The target was flagellar protein FlgN from Clostridium.

Target sequence: MNNKLNDILIKEKQAIGEVLNLLEQQYNLIVKDDALGLESIISNIEKSNKEIAIVEMERRKITKGRSMKEVIDEYKDKELEKNYDDCIMLLEETKMQKDSNSILLKQALNYTNAMINMLKPQDKGAINTYNSYGKIRR

Starting nanobody, numbered sequentially along the chain: QVQLVESGGGLVQAGGSLRLSCAASGSTSSIRAMGWYRQAPGKQRDFLAVINSYDVINYADSVKGRFTISRDNAKNTAYLQMNSLKVEDTAVYYCAAGYRFSGDFDYWGQGTQVTVSS

Predicted structure:
């Protein structure tokens, strides 16, 4: 029982680590403005998230709906506790990287939208609302 | 600053084994991953393996099943066990280390030569 659950947690740890690996690659692609790389990495990330879900289903079959804290308290297994704690820490690192990627993408989109709005043609040929500096007042 | 020193390279017969070591020294407290690359003459540097501080491991497909990466966290040392060596494995082997899990590595060793003879 404990060895099988530890093996599954090791698999889960590896699966979460692959998502983190891909998210760090995604961060670099955003920084480099590599649109082809960004499009192609999406399917890899989705596949890796599906692997986590598969391993979690295997784990839940063994734990029979109990929380991992309940199972760890029952078995009193230090290796089991360490492997679970590692999964939690990896998930938190993954969430932090995902949030960083999302913020960076949103900032790039907001900047692009602002530049597009400044470049839009003025209404009706009148330029009296157009700032000759190209500057936006705060 | 982090310094990386590879050791364990040399000449070996095809089918043989070697174990490479990489010791990290200096400001090592923030290193999150260590890995191995190789570069054969006239070729680009190829990724082989990476291990992070949670023992999450990734291998290049070309070496899965033959090479094993491990680390000793207390010594800030990574190891590459290379089995069933082929002449095609002849290269300079580099250790790398960095702050990211994915292996966008900040520090590189000077390399150790591995020569596999037929």
């Amino acid at each position: 029982m404990n060895n099988k659950l530890n093996d599954i947690l090791i698999k889960e740890k590896q699966a979460i680590g692959e998502v983190l690996n891909l998210l760090e690659q995604q961060y670099n692609l955003i920084v480099k403005d590599d649109a082809l790389g960004l499009e192609s990495i999406i399917s890899n990330i989705e596949k890796s998230n599906k692997e986590i879900a598969i391993v979690e289903m295997e784990r839940r079959k063994i734990t029979k709906g109990r929380s991992m804290k309940e199972v760890i308290d029952e078995y009193k297994d230090k290796e089991l506790e360490k492997n679970y704690d590692d999964c939690i820490m990896l998930l938190e690192e993954t969430k932090m990287q995902k949030d960083s990627n999302s913020i960076l993408l949103k900032q790039a989109l907001n900047y692009t939208n602002a530049m597009i709005n400044m470049l839009k043609p003025q209404d009706k040929g009148a330029i009296n609302t157009y700032n000759s500096y190209g500057k936006i007042r705060r | 600053q982090v310094q990386l020193v590879e050791s364990g390279g040399g000449l070996v017969q095809a089918g043989g084994s070697l174990r490479l070591s990489c010791a990290a020294s200096g400001s090592t407290s923030s290193i999150r991953a260590m890995g191995w690359y190789r570069q054969a003459p006239g070729k680009q540097r190829d990724f082989l393996a990476v291990i992070n501080s949670y023992d999450v491991i990734n291998y290049a497909d070309s070496v899965k099943g033959r090479f094993t990466i491990s680390r000793d966290n207390a010594k800030n040392t990574a190891y590459l066990q290379m089995n069933s060596l082929k002449v095609e494995d002849t290269a300079v082997y580099y250790c790398a280390a960095g702050y990211r899990f994915s292996g966008d590595f900040d520090y590189w060793g000077q390399g150790t030569q591995v020569t596999v003879s037929s």

All structures and outcomes here were computed by a predictive model, and none was confirmed by experiment.

The first candidate, Tyr54Ser + Arg100Thr + Ser102Lys, ranked worse than the starting nanobody. It removed an aromatic ring from CDR2 and moved a positive charge along CDR3. Neither molecule could be placed reliably on FlgN, so no contacts explained the difference. The start remained the working design.

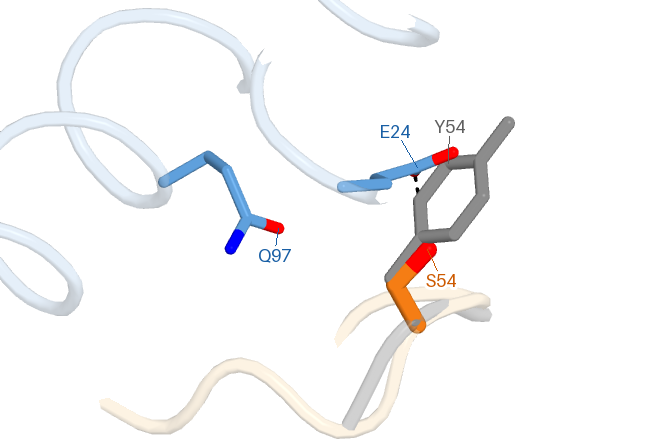
Tyr54Ser near target Glu24 and Gln97, with the old binder laid onto the new pose, the old side chain gray, the new one orange and target residues blue. Each close-up shows one of several predicted models, with close polar atoms joined by dashes; the text goes by what most predictions agree on, which may be fewer bonds.

Val56Ile + Phe101His outperformed the start in silico, and a defined binding mode emerged. In CDR2, Ile56 rested against the target's Lys13. In CDR3, His101 lay against target Leu20 and hydrogen-bonded to Glu24, both through its side chain and by a backbone link. Histidine offers polar ring atoms that phenylalanine lacks, which may have helped beside a glutamate, though the edits were not tested separately. Both entered the working design.

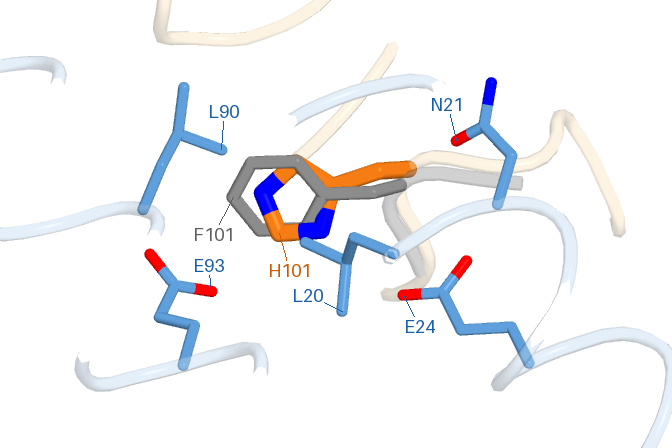
Phe101His with target Leu20, Asn21, Glu24, Leu90 and Glu93.

With Asp55Gly + Ile56Phe, computed binding went down sharply and the model could no longer settle on a pose. Asp55 had only grazed the target's Lys82, while Ile56 had sat against its Lys13. A phenyl ring may have been too bulky there, or glycine may have loosened the loop. Neither edit was kept.

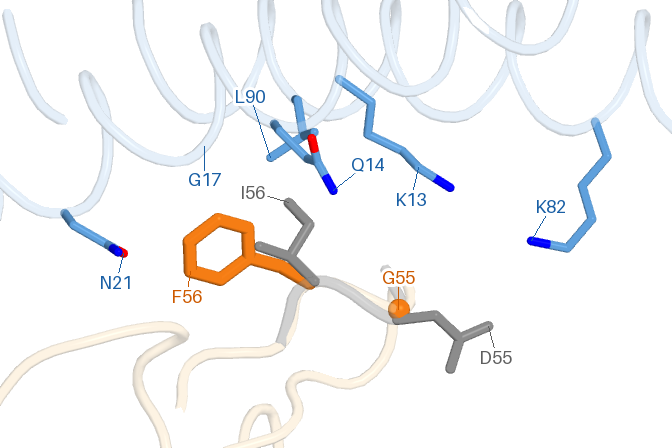
Asp55Gly + Ile56Phe laid onto the earlier design's pose, near target Lys13, Gly17, Lys82 and Leu90.

Asn52Arg + Ile56Val + Gly103Arg improved predicted binding. Binder positions 52 and 103 had made no lasting contact, but as arginines both formed salt bridges with the target's Glu24. Arg52 also leaned on target Leu20, and Arg103 added packing and a backbone hydrogen bond with Glu24. Long, positive side chains plausibly suited this acidic spot. Val56 still touched target Lys13.

The nanobody also shifted. Its Asn58 met target Asn21, its Arg100 formed a salt bridge with Glu93, and its His101 now lay on Met89 and Glu93. Binder Tyr54 gave up its contacts with Glu93 and its backbone hydrogen bond to Lys13. All three edits were carried into the working design.

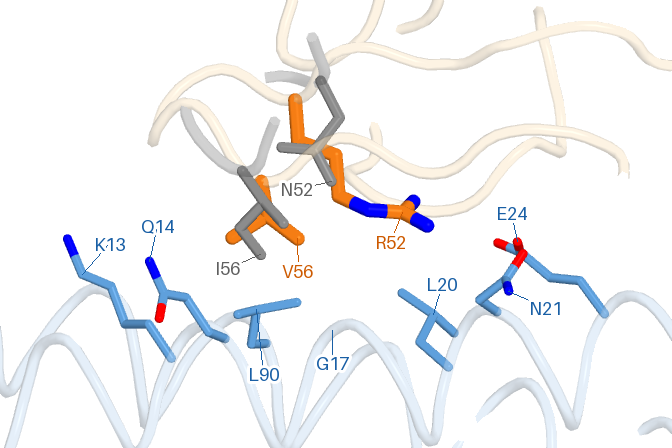
Asn52Arg and Ile56Val with target Lys13, Leu20, Asn21 and Glu24.

Val56Ser + Asn58Glu + His101Asn ranked far worse, with no dependable placement on the target. The original residues had touched the target's Lys13, Asn21, and Met89 and Glu93, respectively. Serine and asparagine offered less surface for packing, and glutamate brought negative charge toward an already acidic face. Any of these could have contributed, and the set was dropped.

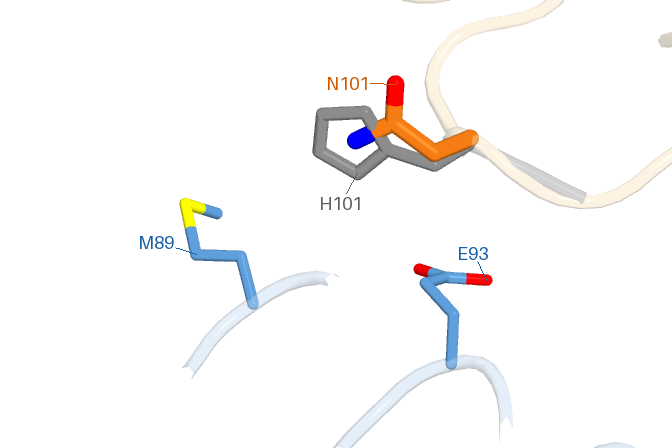
His101Asn laid onto the earlier design's pose, beside target Met89 and Glu93.

Val56Tyr + Asn58Gln + Arg100Leu underperformed by a wide margin in silico, and its pose was uncertain. Leucine could not reproduce the salt bridge from Arg100 to the target's Glu93. Meanwhile, larger side chains had to fit where Val56 and Asn58 had met target Lys13 and Asn21. Lost charge and crowding were both plausible causes. The working design stayed as it was.

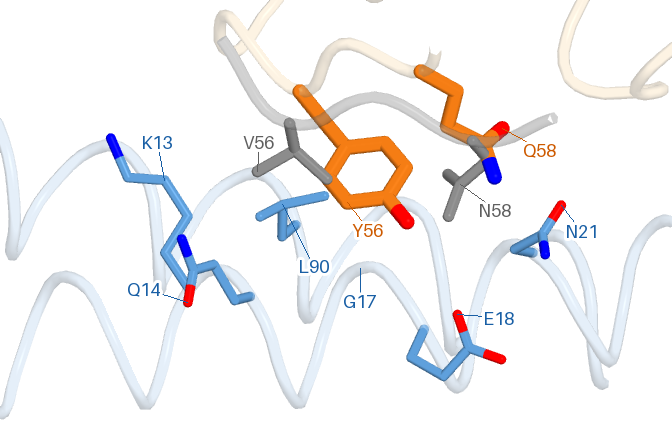
Val56Tyr and Asn58Gln near target Lys13, Gly17, Glu18, Asn21 and Leu90.

Predicted binding was greatly reduced by Tyr54Phe + Arg103Lys. Tyr54 had rested on the target's Lys13, Asp86 and Leu90. Phe54 kept the latter pair, reached Met89 and Glu93, and made a backbone hydrogen bond to Lys13. Lys103, however, held none of arginine's contacts with target Glu24.

As the nanobody moved, its Arg32 gained a salt bridge to target Glu93, but its Arg52, Asn58 and Arg100 lost their packing. The new contacts apparently did not make up for the old ones, and the pair was discarded.

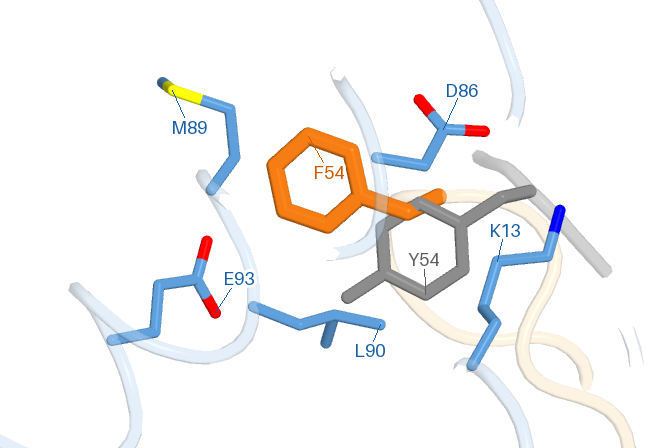
Tyr54Phe with target Lys13, Asp86, Met89, Leu90 and Glu93.

Arg100Asp alone sent computed binding steeply down and left no reliable pose. Arg100 had lain against the target's Glu93 and Met96, forming a salt bridge with the glutamate. Aspartate was much shorter and carried the opposite charge, so it probably replaced attraction with repulsion while also giving up the packing. Arginine stayed.

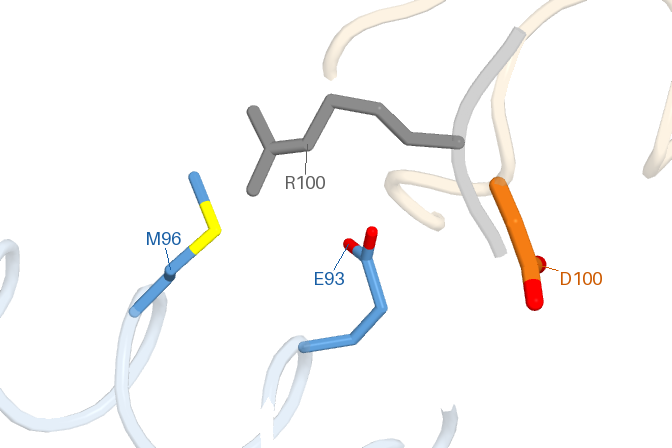
Arg100Asp laid onto the earlier design's pose, beside target Glu93 and Met96.

Arg52Lys + His101Ala ranked much worse, and the model could not place it with confidence. Lysine preserved the charge that Arg52 had presented to target Glu24, but lacked the broad guanidinium group that may also have suited neighboring Leu20. Alanine removed the ring that had covered target Met89 and Glu93. The two effects could not be separated, and neither edit was retained.

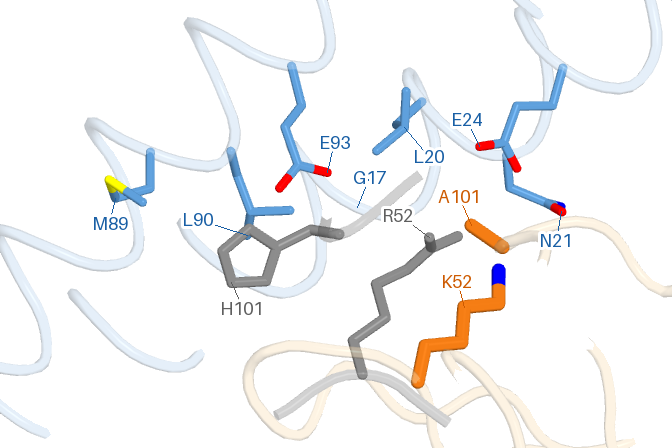
Arg52Lys and His101Ala with target Leu20, Glu24, Met89 and Glu93.

Asn58Met reduced predicted binding. Asn58 had sat against the target's Asn21, whereas methionine merely brushed its Glu18. The nanobody moved, taking its Arg52 off target Leu20 and Glu24 and costing Arg100 its packing on Glu93. Binder Arg32 and Tyr54 picked up polar contacts with Glu93, and Tyr54 a backbone link to Lys13. The compact asparagine may have helped hold the previous orientation, and it was kept.

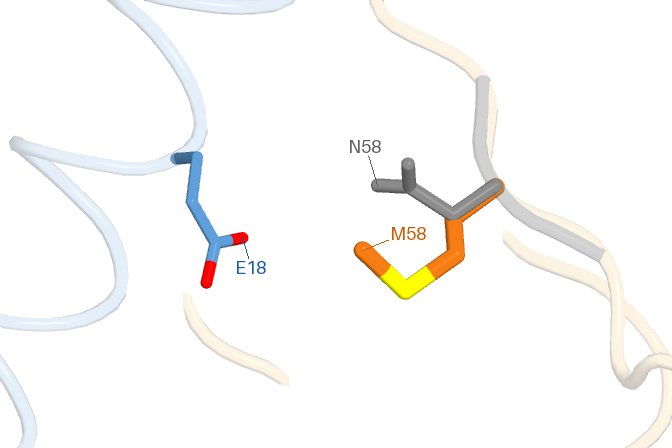
Asn58Met near target Glu18, with the old binder laid onto the new pose.

Val56Ile + His101Phe + Arg103Asp left predicted binding essentially unchanged. Asp103 lost arginine's hold on target Glu24 and only skimmed Asn21, and in the shifted pose binder Arg52 and Asn58 lost their contacts too. In exchange, Phe101 spread across target Gly17, Leu20, Asn21 and Leu90, with a backbone hydrogen bond to Glu24. Ile56 reached target Leu90 as well as Lys13, while binder Arg32 and Tyr54 engaged Glu93.

Broader nonpolar packing seemed to offset the lost salt bridges, suggesting another way to occupy this surface. With no clear gain, the working design was unchanged.

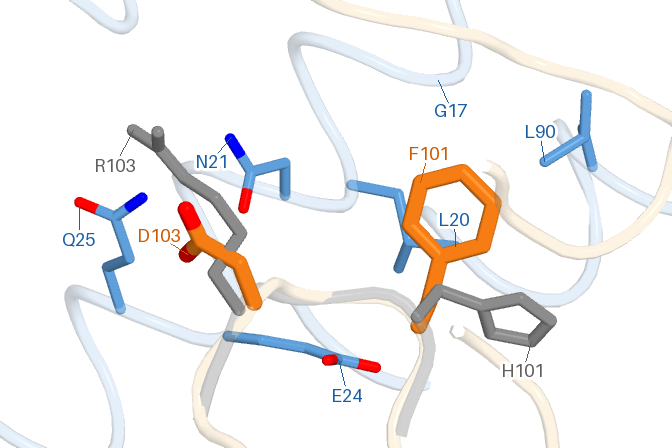
His101Phe and Arg103Asp near target Gly17, Leu20, Asn21, Glu24 and Leu90, with the old binder laid onto the new pose.

His101Asn + Arg103Ser underperformed in silico. Asn101 exchanged histidine's packing on target Met89 and Glu93 for a backbone hydrogen bond to Glu24, and Ser103 found no stable partner. Binder Arg100 also let go of Glu93, and Arg52 slipped off Leu20, although the binder's Arg32, Tyr54 and Ser102 gained polar contacts. Here no large ring at position 101 could compensate for losing Arg103, which may explain the decline. The pair was set aside.

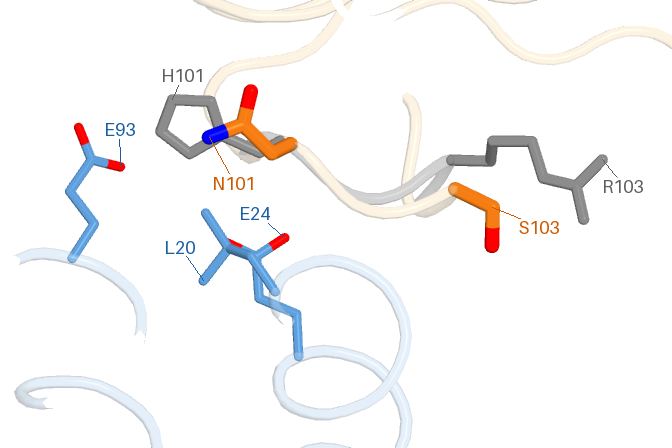
His101Asn and Arg103Ser near target Leu20, Glu24 and Glu93, with the old binder laid onto the new pose.

For Tyr54Phe + Val56Thr + Ser102Trp, computed binding dropped a long way and the pose became unreliable. Ser102 had lightly touched the target's Leu20, Glu24, Glu93 and Gln97, so tryptophan may not have fitted among them. Threonine put a hydroxyl where valine had packed on target Lys13, and phenylalanine removed one from the ring beside target Asp86. No single cause could be assigned, and none of the edits was kept.

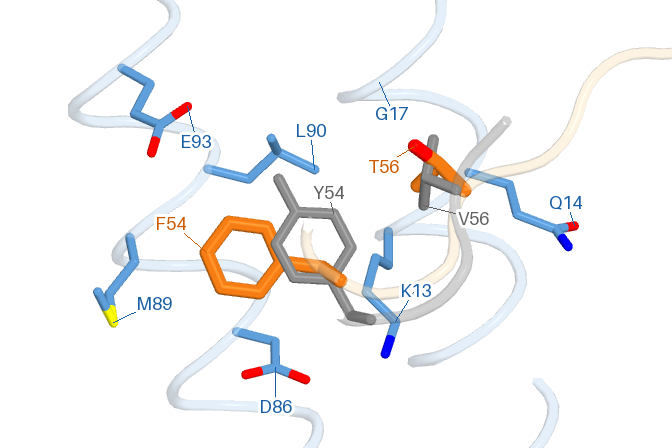
Tyr54Phe and Val56Thr with target Lys13, Asp86, Met89, Leu90 and Glu93.

Arg52Leu + Asn58Leu ranked worse. Leu58 still lay on the target's Asn21 and added Glu18, but Leu52 only grazed Asn21, giving up arginine's contacts with Leu20 and Glu24. The pose changed, separating binder Arg100 from target Glu93 and binder His101 from Met89, while Tyr54 gained hydrogen bonds. Extra nonpolar surface here seemed a poor trade for the salt bridges, and the working design stood.

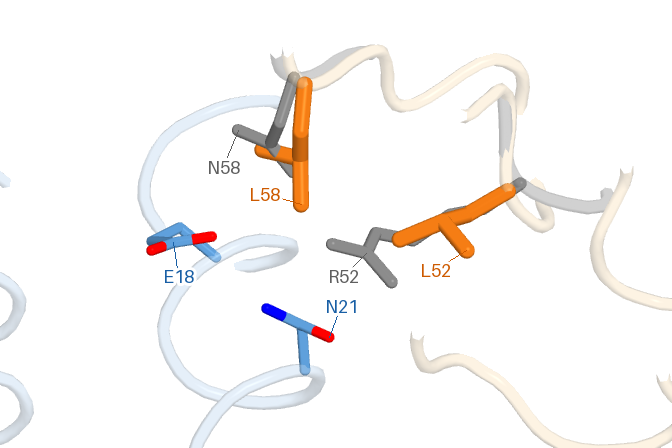
Arg52Leu and Asn58Leu near target Glu18 and Asn21, with the old binder laid onto the new pose.

Val56Ala caused a large fall in predicted binding, leaving no well-defined pose. The edit removed just two methyl groups from the side chain that had rested on the target's Lys13. Lysine has a long hydrocarbon stem beneath its charge, and alanine was probably too short to pack against it. Valine was retained.

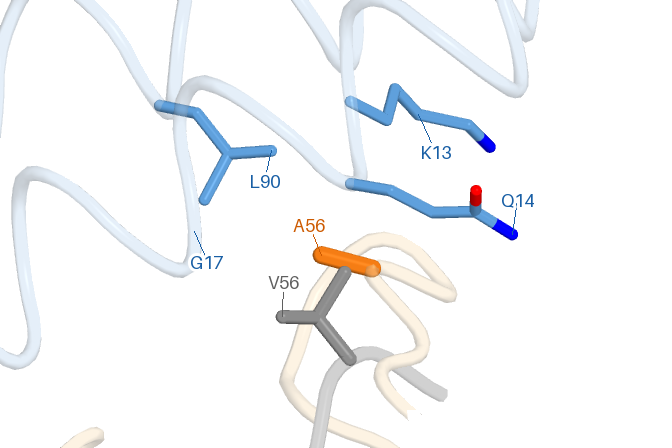
Val56Ala with target Lys13, Gln14, Gly17 and Leu90.

With Arg103Lys alone, computed binding went down. Despite its positive charge, lysine lost the salt bridge, packing and backbone hydrogen bond with target Glu24, and only brushed Asn21. The nanobody shifted, detaching its Arg52 and Asn58 while its Arg32 and Tyr54 engaged target Glu93. Charge alone thus seemed insufficient, and arginine's flat head, able to donate several hydrogen bonds, may have mattered for this pose. Arg103 stayed.

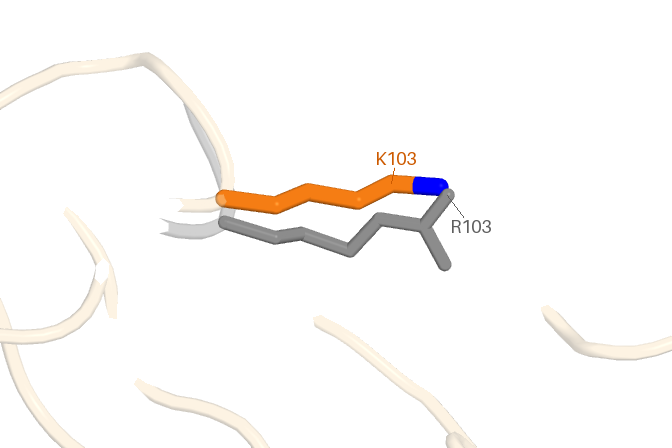
Arg103Lys with the old binder laid onto the new pose and no target residue close enough to be drawn.

Arg100Pro + Ser102Asn heavily underperformed the working design in silico and could not be positioned reliably. Proline removed the salt bridge to target Glu93 and the packing on Met96, and may also have bent CDR3. Asparagine added bulk where serine had made only glancing contacts. Both edits were dropped.

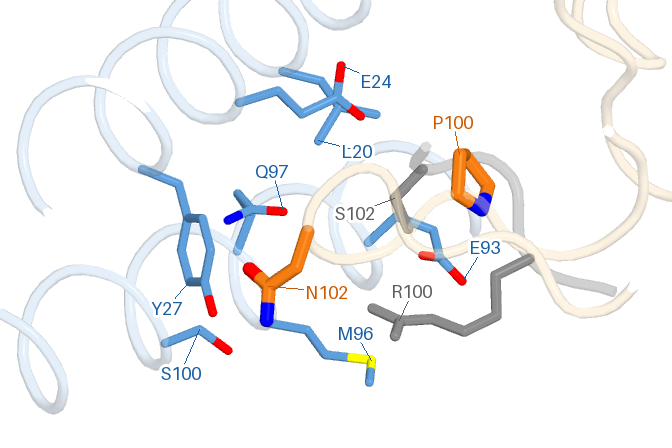
Arg100Pro and Ser102Asn laid onto the earlier design's pose, near target Leu20, Glu24, Glu93, Met96 and Gln97.

Tyr54Gly improved predicted binding. The tyrosine's packing on the target's Lys13, Asp86 and Leu90 disappeared, and Gly54 instead made a backbone hydrogen bond to Lys13, while the arginine salt bridges survived. That backbone bond had also appeared in lower-ranked candidates, so it could not explain the gain by itself. Removing the ring may have let CDR2 make it without pulling the arginines away. The edit joined the working design.

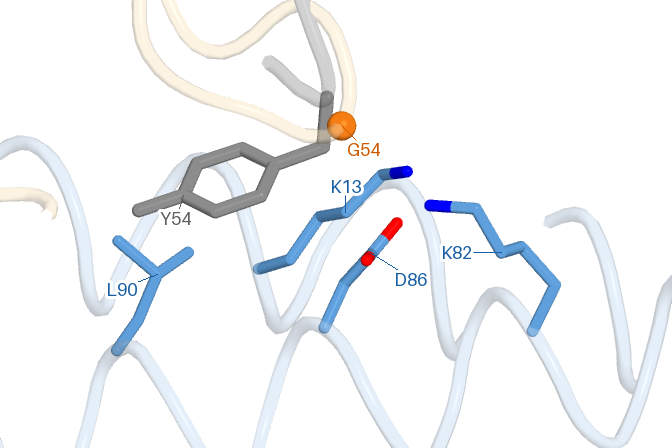
Tyr54Gly with target Lys13, Lys82, Asp86 and Leu90.

This was the best design overall. It carried Asn52Arg + Tyr54Gly + Phe101His + Gly103Arg, ranked far better than the start, and had a confidently predicted interface.

Final sequence: QVQLVESGGGLVQAGGSLRLSCAASGSTSSIRAMGWYRQAPGKQRDFLAVIRSGDVINYADSVKGRFTISRDNAKNTAYLQMNSLKVEDTAVYYCAAGYRHSRDFDYWGQGTQVTVSS

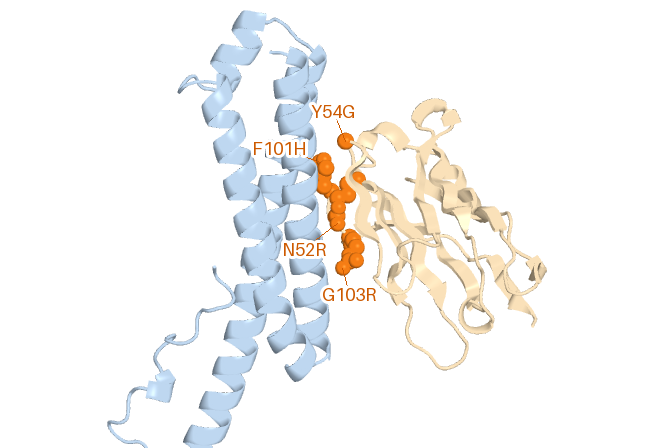
The whole final complex, with the target pale blue, the binder pale orange and side chains that differ from the start as orange spheres.

On this helical face of FlgN, the predictions favored arginines aimed at two glutamates: binder Arg52 and Arg103 at target Glu24, and binder Arg100 at target Glu93. They also favored a ring at position 101, where histidine covered target Met89, Leu90 and Glu93. Phenylalanine there, alongside Ile56, accompanied the only removal of Arg103 that carried no predicted cost.

In CDR2, the predictions favored a branched nonpolar side chain at position 56, valine or isoleucine, against target Lys13 and Leu90. Glycine at 54 allowed a backbone bond to Lys13, and compact asparagine at 58 suited target Asn21.

The clearest things to avoid, from single edits, were aspartate at binder position 100, alanine at 56, lysine at 103 and methionine at 58. Combined edits also argued, less firmly, against polar or aromatic residues at 56, replacing Arg52, shrinking the ring at 101 and enlarging Ser102.